# Side-chain preferences of a minibinder against MsrB

The target is a bacterial peptide methionine sulfoxide reductase, MsrB, an enzyme that repairs oxidized methionine in proteins. The site considered here consists of short stretches of strand and their adjoining loops, which an 84-residue minibinder meets with its third and fourth helices.

Target sequence: MPRQDEAVAQDKSGDVEKVTIVEVASDGTTKGAVTVDKVVRTKEEWKERLTDEQYYVTREKGTERAFTGKYNKHYEDGVYKCIGCGTPLFASGTKYESGTGWPSFYEPVAEENIDEKMDLSYGMIRTEVLCKRCDAHLGHVFTDGPQPTGLRYCMNSASLDFEPEKKAPSEK

Starting binder sequence: SNRQWERGLEMMEDLLKAIEDPEIDVDAIFEKYKGLKPDFLKHMRVSIGQIRHHYKKAKSEEKKEELKRIFKDFVLGSMKRYLQ

Modelled complex:
Amino acid sequence: MPRQDEAVAQDKSGDVEKVTIVEVASDGTTKGAVTVDKVVRTKEEWKERLTDEQYYVTREKGTERAFTGKYNKHYEDGVYKCIGCGTPLFASGTKYESGTGWPSFYEPVAEENIDEKMDLSYGMIRTEVLCKRCDAHLGHVFTDGPQPTGLRYCMNSASLDFEPEKKAPSEK
Amino acid sequence: SNRQWERGLEMMEDLLKAIEDPEIDVDAIFEKYKGLKPDFLKHMRVSIGQIRHHYKKAKSEEKKEELKRIFKDFVLGSMKRYLQ
């Protein structure tokens, strides 16, 4: 059953904003692109739905403390989804140990499912990663990652919700 | 500081070319300018990788020109902080 994210995105004219995302199966395989309503909620609505730490990270652009997130040492097969709206973001097959203390991935399930914004705030150019559908702050992407992409998506566990892969009953 | 400033301008031009041409060896640029202040070089190394990432994904010439302008302004600001 989908999350109870029934709020719809509205611009200042009252029209519902749409975005295109890619849906995936629990094993990370693509099910295709869909056009859905953007998820927009008030601060009060987010506070009711999220823990304080999830709100701090996703809505106030906070960073969880290194080595404390529940997905830092998590390597089960499945898909990491946005905690705010359930949009699939990263598949377990792209997760790797970076040594940084944050869960790290070398590519998203689909580039359509994230936004990247340039961040100039600390005397360096960095790149913020956001959920396409609900604008949750997820973390940052760096260019010091491994092959095949050279990228390190350095994500906050508090921005993610893991769905384990459902495996067929076995003829294995 | 005049020498640092003049070398910073030269490095900026080399880095601007490296934004457009992924075949340019960025490590060679950093070796050429290794006499510049270490804090400046550290910030340039992180930032050139990031701007190249955005440039590669840019879908219009207008966005590509915007990215070069952003990088140029960033480098000049960093030079004022570390090389004057």
């Amino acid at each position: 059953m989908p999350r109870q994210d029934e709020a719809v995105a509205q611009d200042k004219s009252g029209d519902v904003e749409k975005v295109t995302i890619v849906e995936v199966a629990s094993d990370g395989t693509t099910k295709g692109a869909v056009t859905v309503d953007k998820v927009v909620r008030t601060k009060e609505e987010w506070k009711e739905r999220l823990t304080d730490e999830q709100y701090y990270v996703t809505r106030e652009k906070g960073t969880e403390r290194a080595f404390t997130g529940k997905y830092n040492k998590h390597y089960e097969d499945g898909v990491y989804k946005c905690i705010g709206c359930g949009t699939p973001l990263f598949a377990s097959g792209t997760k790797y140990e970076s040594g940084t203390g944050w869960p790290s991935f070398y590519e998203p399930v689909a580039e359509e499912n994230i936004d990247e914004k340039m961040d100039l705030s600390y005397g360096m150019i960095r790149t913020e990663v956001l959920c396409k559908r609900c604008d949750a702050h997820l973390g940052h992407v760096f260019t010091d990652g491994p092959q095949p992409t050279g990228l390190r998506y350095c994500m906050n566990s508090a921005s993610l919700d893991f769905e384990p892969e459902k495996k067929a009953p076995s003829e294995k | 500081s005049n020498r640092q400033w003049e070398r910073g301008l030269e490095m900026m031009e080399d880095l601007l070319k490296a934004i457009e041409d992924p075949e340019i060896d960025v490590d060679a640029i950093f070796e050429k300018y290794k006499g510049l202040k270490p804090d400046f070089l550290k910030h340039m190394r992180v930032s050139i990788g990031q701007i190249r990432h955005h440039y590669k994904k840019a879908k219009s010439e207008e966005k590509k020109e915007e990215l070069k302008r952003i990088f140029k302004d960033f480098v000049l600001g960093s030079m004022k902080r570390y090389l004057q």

All structures and binding effects described here are predictions from computed interfaces, not measurements. Each trial makes one mutation in the template, meaning the best design so far, and is compared with it.

## Helix 3 along the target's loop and strands

The first trial makes Q50F in the binder. Q50 lies against the target's I125 and R126 and hydrogen bonds to T127 and the backbone of V141. Taken alone, the variant is predicted to bind far less tightly than the template. It cannot be placed reliably on the target, so its contacts are unknown. A bulky ring with no polar groups probably fits poorly among these hydrogen-bonding partners.

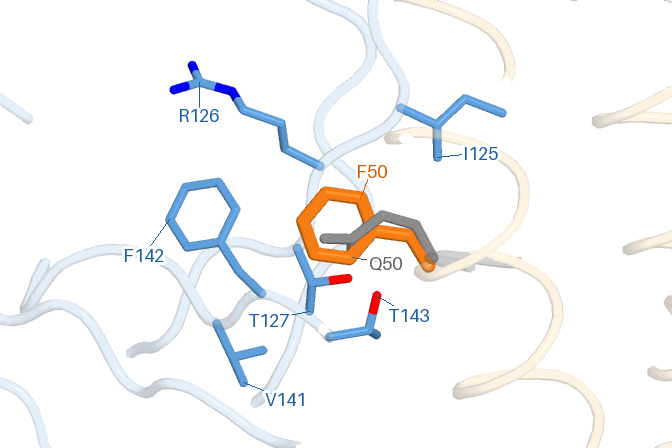
Binder mutation Q50F near target I125, R126, T127 and V141, with the old side chain in gray, the new one in orange and target residues in blue. In every panel, a dashed line is a polar contact in that particular model; the text counts only contacts that most of the models share.

S47R replaces a serine that touches the target's I125 and hydrogen bonds to its backbone. When it is applied, modelled binding weakens greatly. Arginine still touches I125 but bonds to the backbone of G123 instead, while binder H43 loses its own bond there and its contact with target M124. The long side chain seems to displace a neighbor from a loop that serine can approach closely.

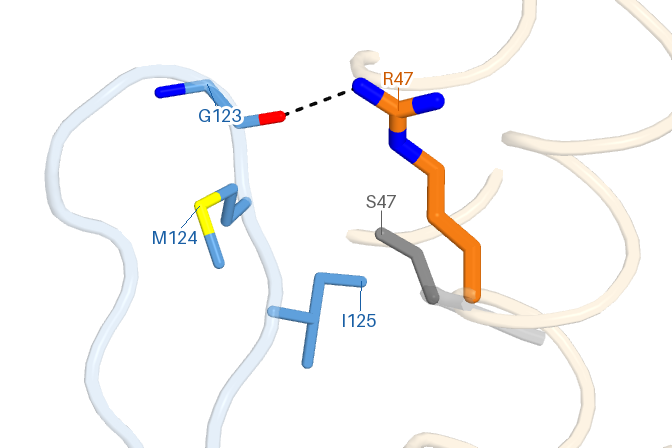
S47R beside target G123, M124 and I125.

H54W enlarges a histidine that rests on the target's M118 and hydrogen bonds to T127. In silico, it should raise affinity, and it becomes the template. Tryptophan keeps both interactions and extends over target E116 and K117. Its broader ring probably covers the strand well enough to outweigh the packing lost by binder I51 and H53.

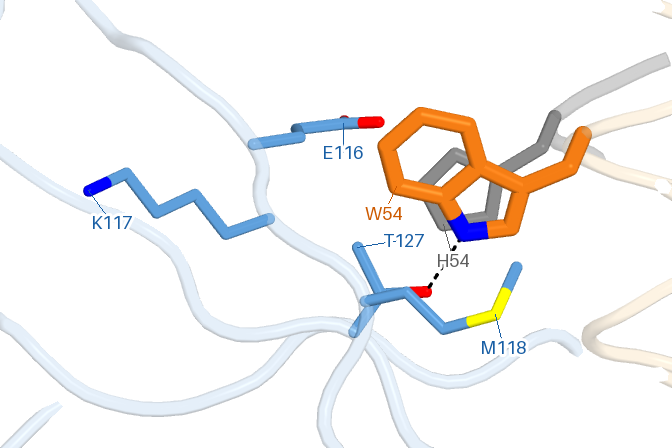
H54W with target E116, K117, M118 and T127.

## Aromatic residues near target I125 and M118

F71L, in helix 4, changes a phenylalanine that only grazes the target's I125. With the template as the baseline, it lowers predicted affinity. Leucine makes no lasting target contact, and binder I51 now settles against I125. The contacts do not explain the loss, though the ring may help hold the binder's helices in position.

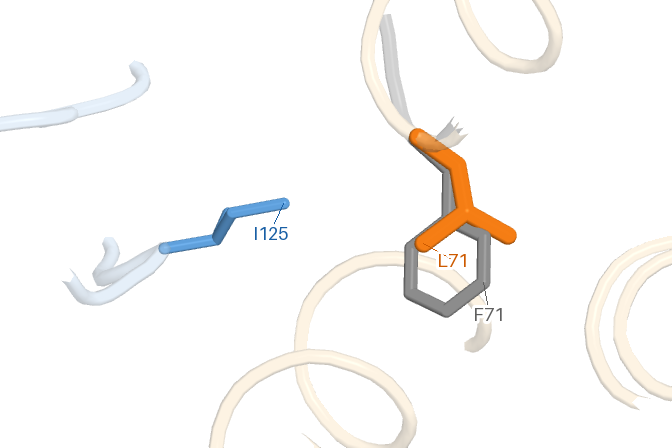
F71L near target I125.

W54Y exchanges the tryptophan that spans target E116 to M118 and bonds to T127. The computed result is a probable impairment, so W54 stays. Tyrosine bonds to T127 and the M118 backbone but leaves E116 and K117 uncovered, and binder Q50 loses a bond to the T127 backbone. Since histidine, tyrosine and tryptophan all bond to T127, breadth of packing is the likelier source of tryptophan's advantage.

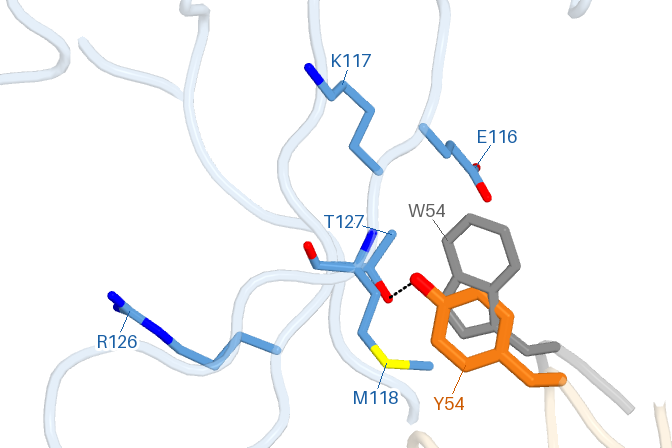
W54Y against target E116, K117, M118 and T127.

## The surface beside target E116

H53S shortens a histidine that hydrogen bonds to the target's E116. The variant is predicted to perform on par with the template, which is retained. Serine has no persistent target contact, while binder I70 picks up target L120. The histidine's bond apparently contributes little by itself.

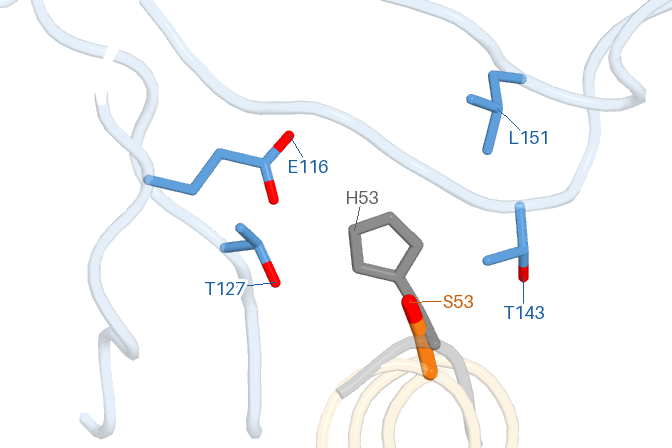
H53S near target E116, T143 and L151.

H53Y replaces the same histidine, again bonded to target E116. In the model, this variant may well bind more tightly than the template, and it is carried forward alongside W54. Tyrosine preserves the bond and also lies against target E116, V141, T143 and L151. Given the serine result, the gain probably comes from the ring filling this partly nonpolar surface.

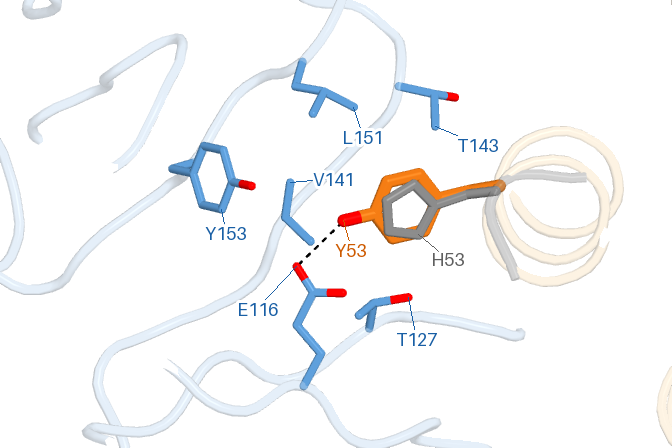
H53Y among target E116, V141, T143 and L151.

## Helix 4 and the rim of the interface

R81Q alters a helix 4 arginine that has no regular contact with the target. When it is applied, binding is expected to persist unchanged, and the template keeps R81. Glutamine does not engage the target either, which suggests that this charge matters little to the interface.

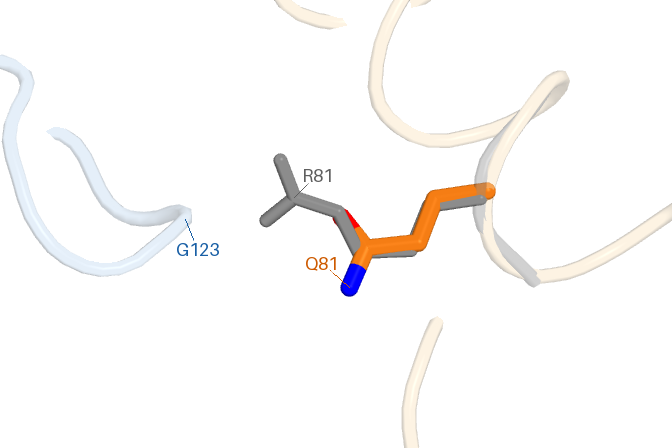
R81Q, shown with target G123.

I70V trims an isoleucine that leans on the target's M118. In silico, it should not appreciably alter affinity, and it is not adopted. Valine merely brushes M118, so close packing here appears dispensable.

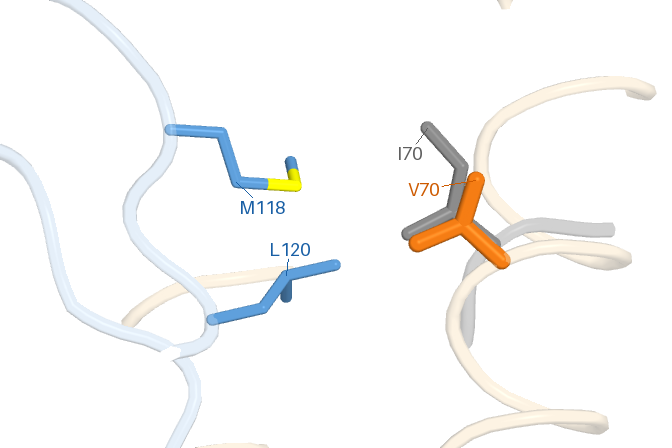
I70V near target M118 and L120.

I70T puts a hydroxyl group at that same contact with target M118. Predicted affinity stays near the template's baseline, and I70 is again retained. Threonine, like valine, makes only glancing contact with M118. The position may be exposed enough to accept some polarity.

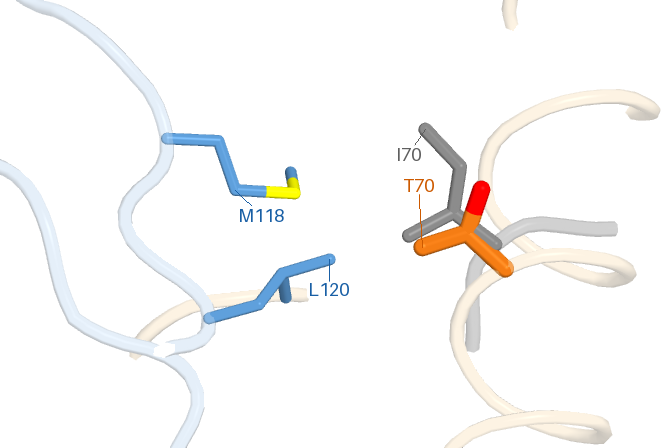
I70T beside target M118 and L120.

K57V, on helix 3, replaces a lysine that forms a salt bridge with the target's E116. The prediction is a probable impairment. Valine is short and uncharged and holds no contact with the target, making the lost charge pair the simplest explanation.

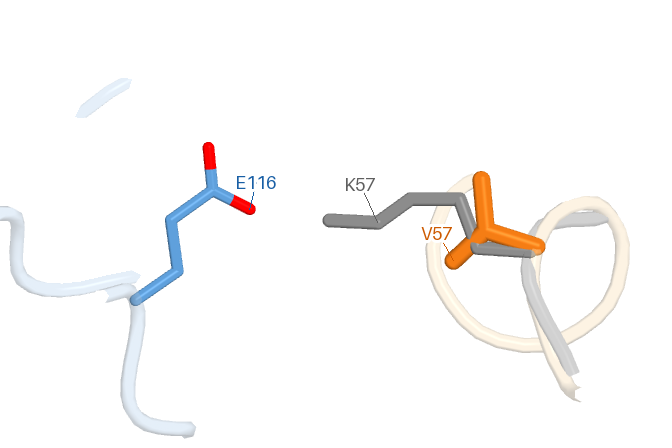
K57V opposite target E116.

I70P substitutes proline for the isoleucine resting on target M118. The variant is computed to perform worse than the template. Proline loses touch with the target, binder F71 gains contact with target I125, and binder H43 parts from target M124. Because valine and threonine loosen the M118 contact without evident cost, the likely cause is helix distortion: proline constrains the backbone and lacks an amide hydrogen.

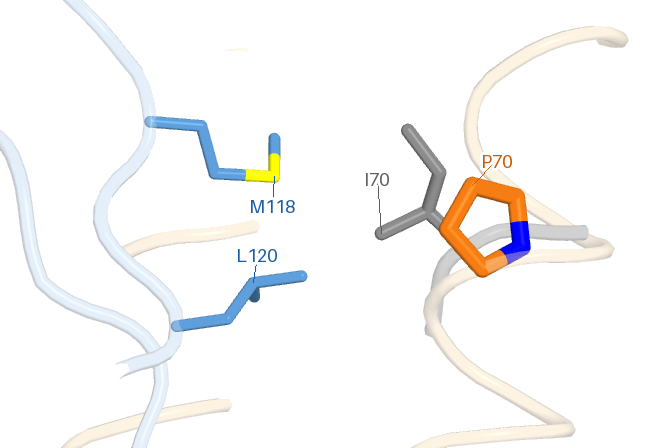
I70P with target M118 and L120.

## The central face of helix 3

I51D introduces a charge where isoleucine lightly touches the target's M118 and I125. Taken alone, the modelled variant may well bind less tightly than the template. Aspartate just reaches I125, and although binder I70 gains target L120, binder H43 loses its packing against target G123 and M124. A carboxylate is probably costly to shield from water beside these nonpolar side chains.

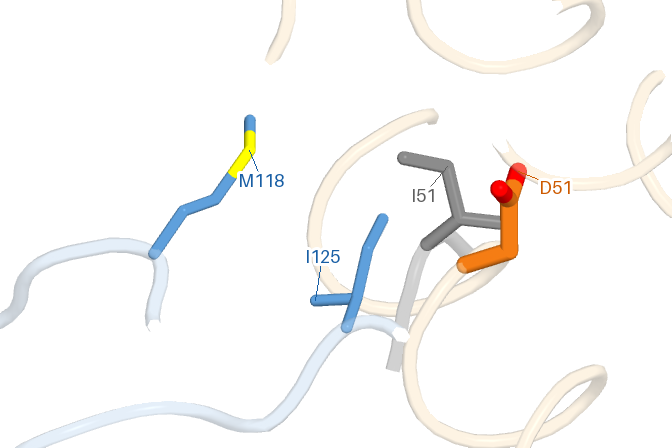
I51D near target M118 and I125.

Q50N shortens a side chain by one methylene while keeping its amide. In the current template, Q50 contacts target I125 and R126 and bonds to the T127 side chain and the backbones of T127 and V141. With this mutation, binding is expected to strengthen, and the variant becomes the template. Asparagine trades the V141 bond for one to the I125 backbone and keeps the other contacts. Together with the phenylalanine result, this suggests a snug polar site that a shorter amide fits more comfortably.

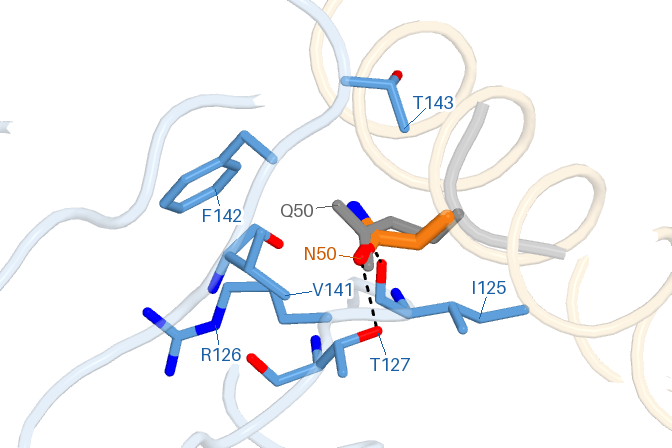
Q50N among target I125, R126, T127 and V141.

V46K replaces a valine nestled against the target's M124 and F142. In silico, it should lower affinity. Lysine retains M124 but not F142. Binder H43 also loses target M124, and binder N50 loses its bond to the target's I125 backbone. A long, charged side chain seems to suit this hydrophobic patch poorly and to unsettle its neighbors.

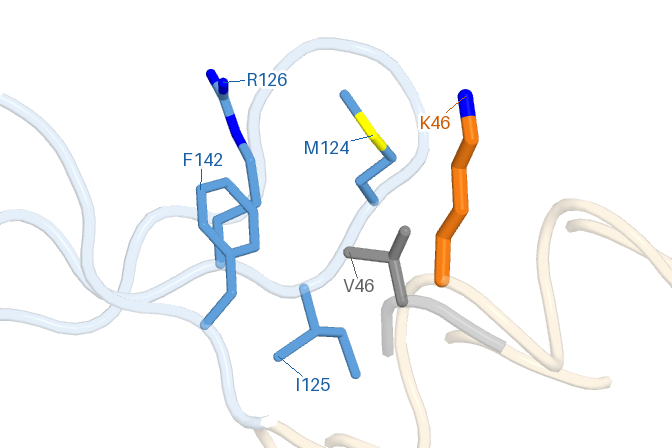
V46K with target M124, I125 and F142.

Y53I exchanges the tyrosine that bonds to target E116 and covers V141, T143 and L151. Relative to the template, it lowers predicted affinity, so Y53 stays. Isoleucine touches only T143. Hydrophobicity alone appears insufficient without the reach of the tyrosine ring and perhaps its hydroxyl.

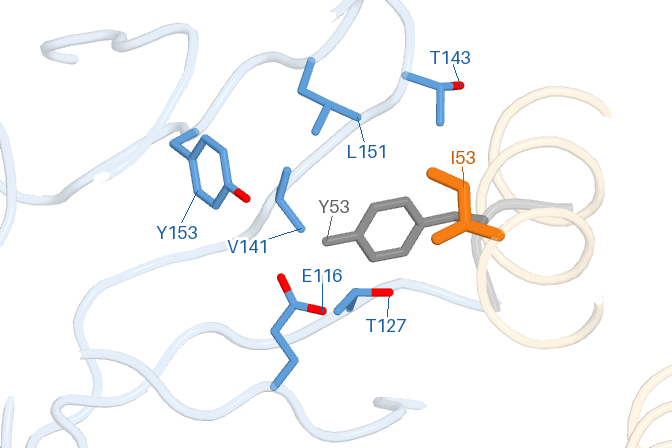
Y53I near target E116, V141, T143 and L151.

## The interface as a whole

The best design in the series combines H54W, H53Y and Q50N. It ranks far above the start in predicted binding, and its interface is modelled with confidence.

Final binder sequence: SNRQWERGLEMMEDLLKAIEDPEIDVDAIFEKYKGLKPDFLKHMRVSIGNIRYWYKKAKSEEKKEELKRIFKDFVLGSMKRYLQ

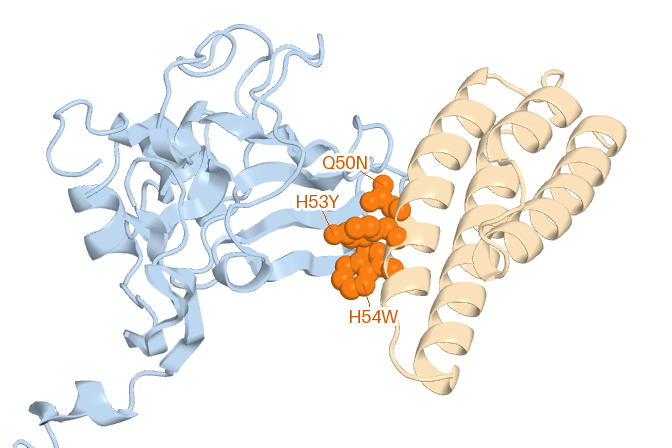
The final complex, with the target in pale blue, the binder in pale orange and the side chains that differ from the start as orange spheres.

The predictions favor a binder whose third helix carries most of the interface. Position 50 prefers a compact amide, asparagine, bonding to target I125 and T127. Positions 53 and 54 prefer large aromatic residues that can also hydrogen bond: tyrosine reaching toward target V141 and L151, and tryptophan covering target E116 to M118. Around them, the models favor a small hydroxyl at 47 for the target's loop backbone, nonpolar residues at 46 and 51, and lysine at 57 opposite target E116. Binder H43 and F74 also contact the loop, though neither is varied here.

On helix 4, phenylalanine is preferred to leucine at 71, while 70 accepts valine or threonine and 81 accepts glutamine. The largest predicted penalties come from phenylalanine at 50 and arginine at 47, where the binder meets the target's backbone. The predictions also disfavor lysine at 46, aspartate at 51, smaller side chains at 53 and 54, loss of the salt bridge at 57, and proline within helix 4.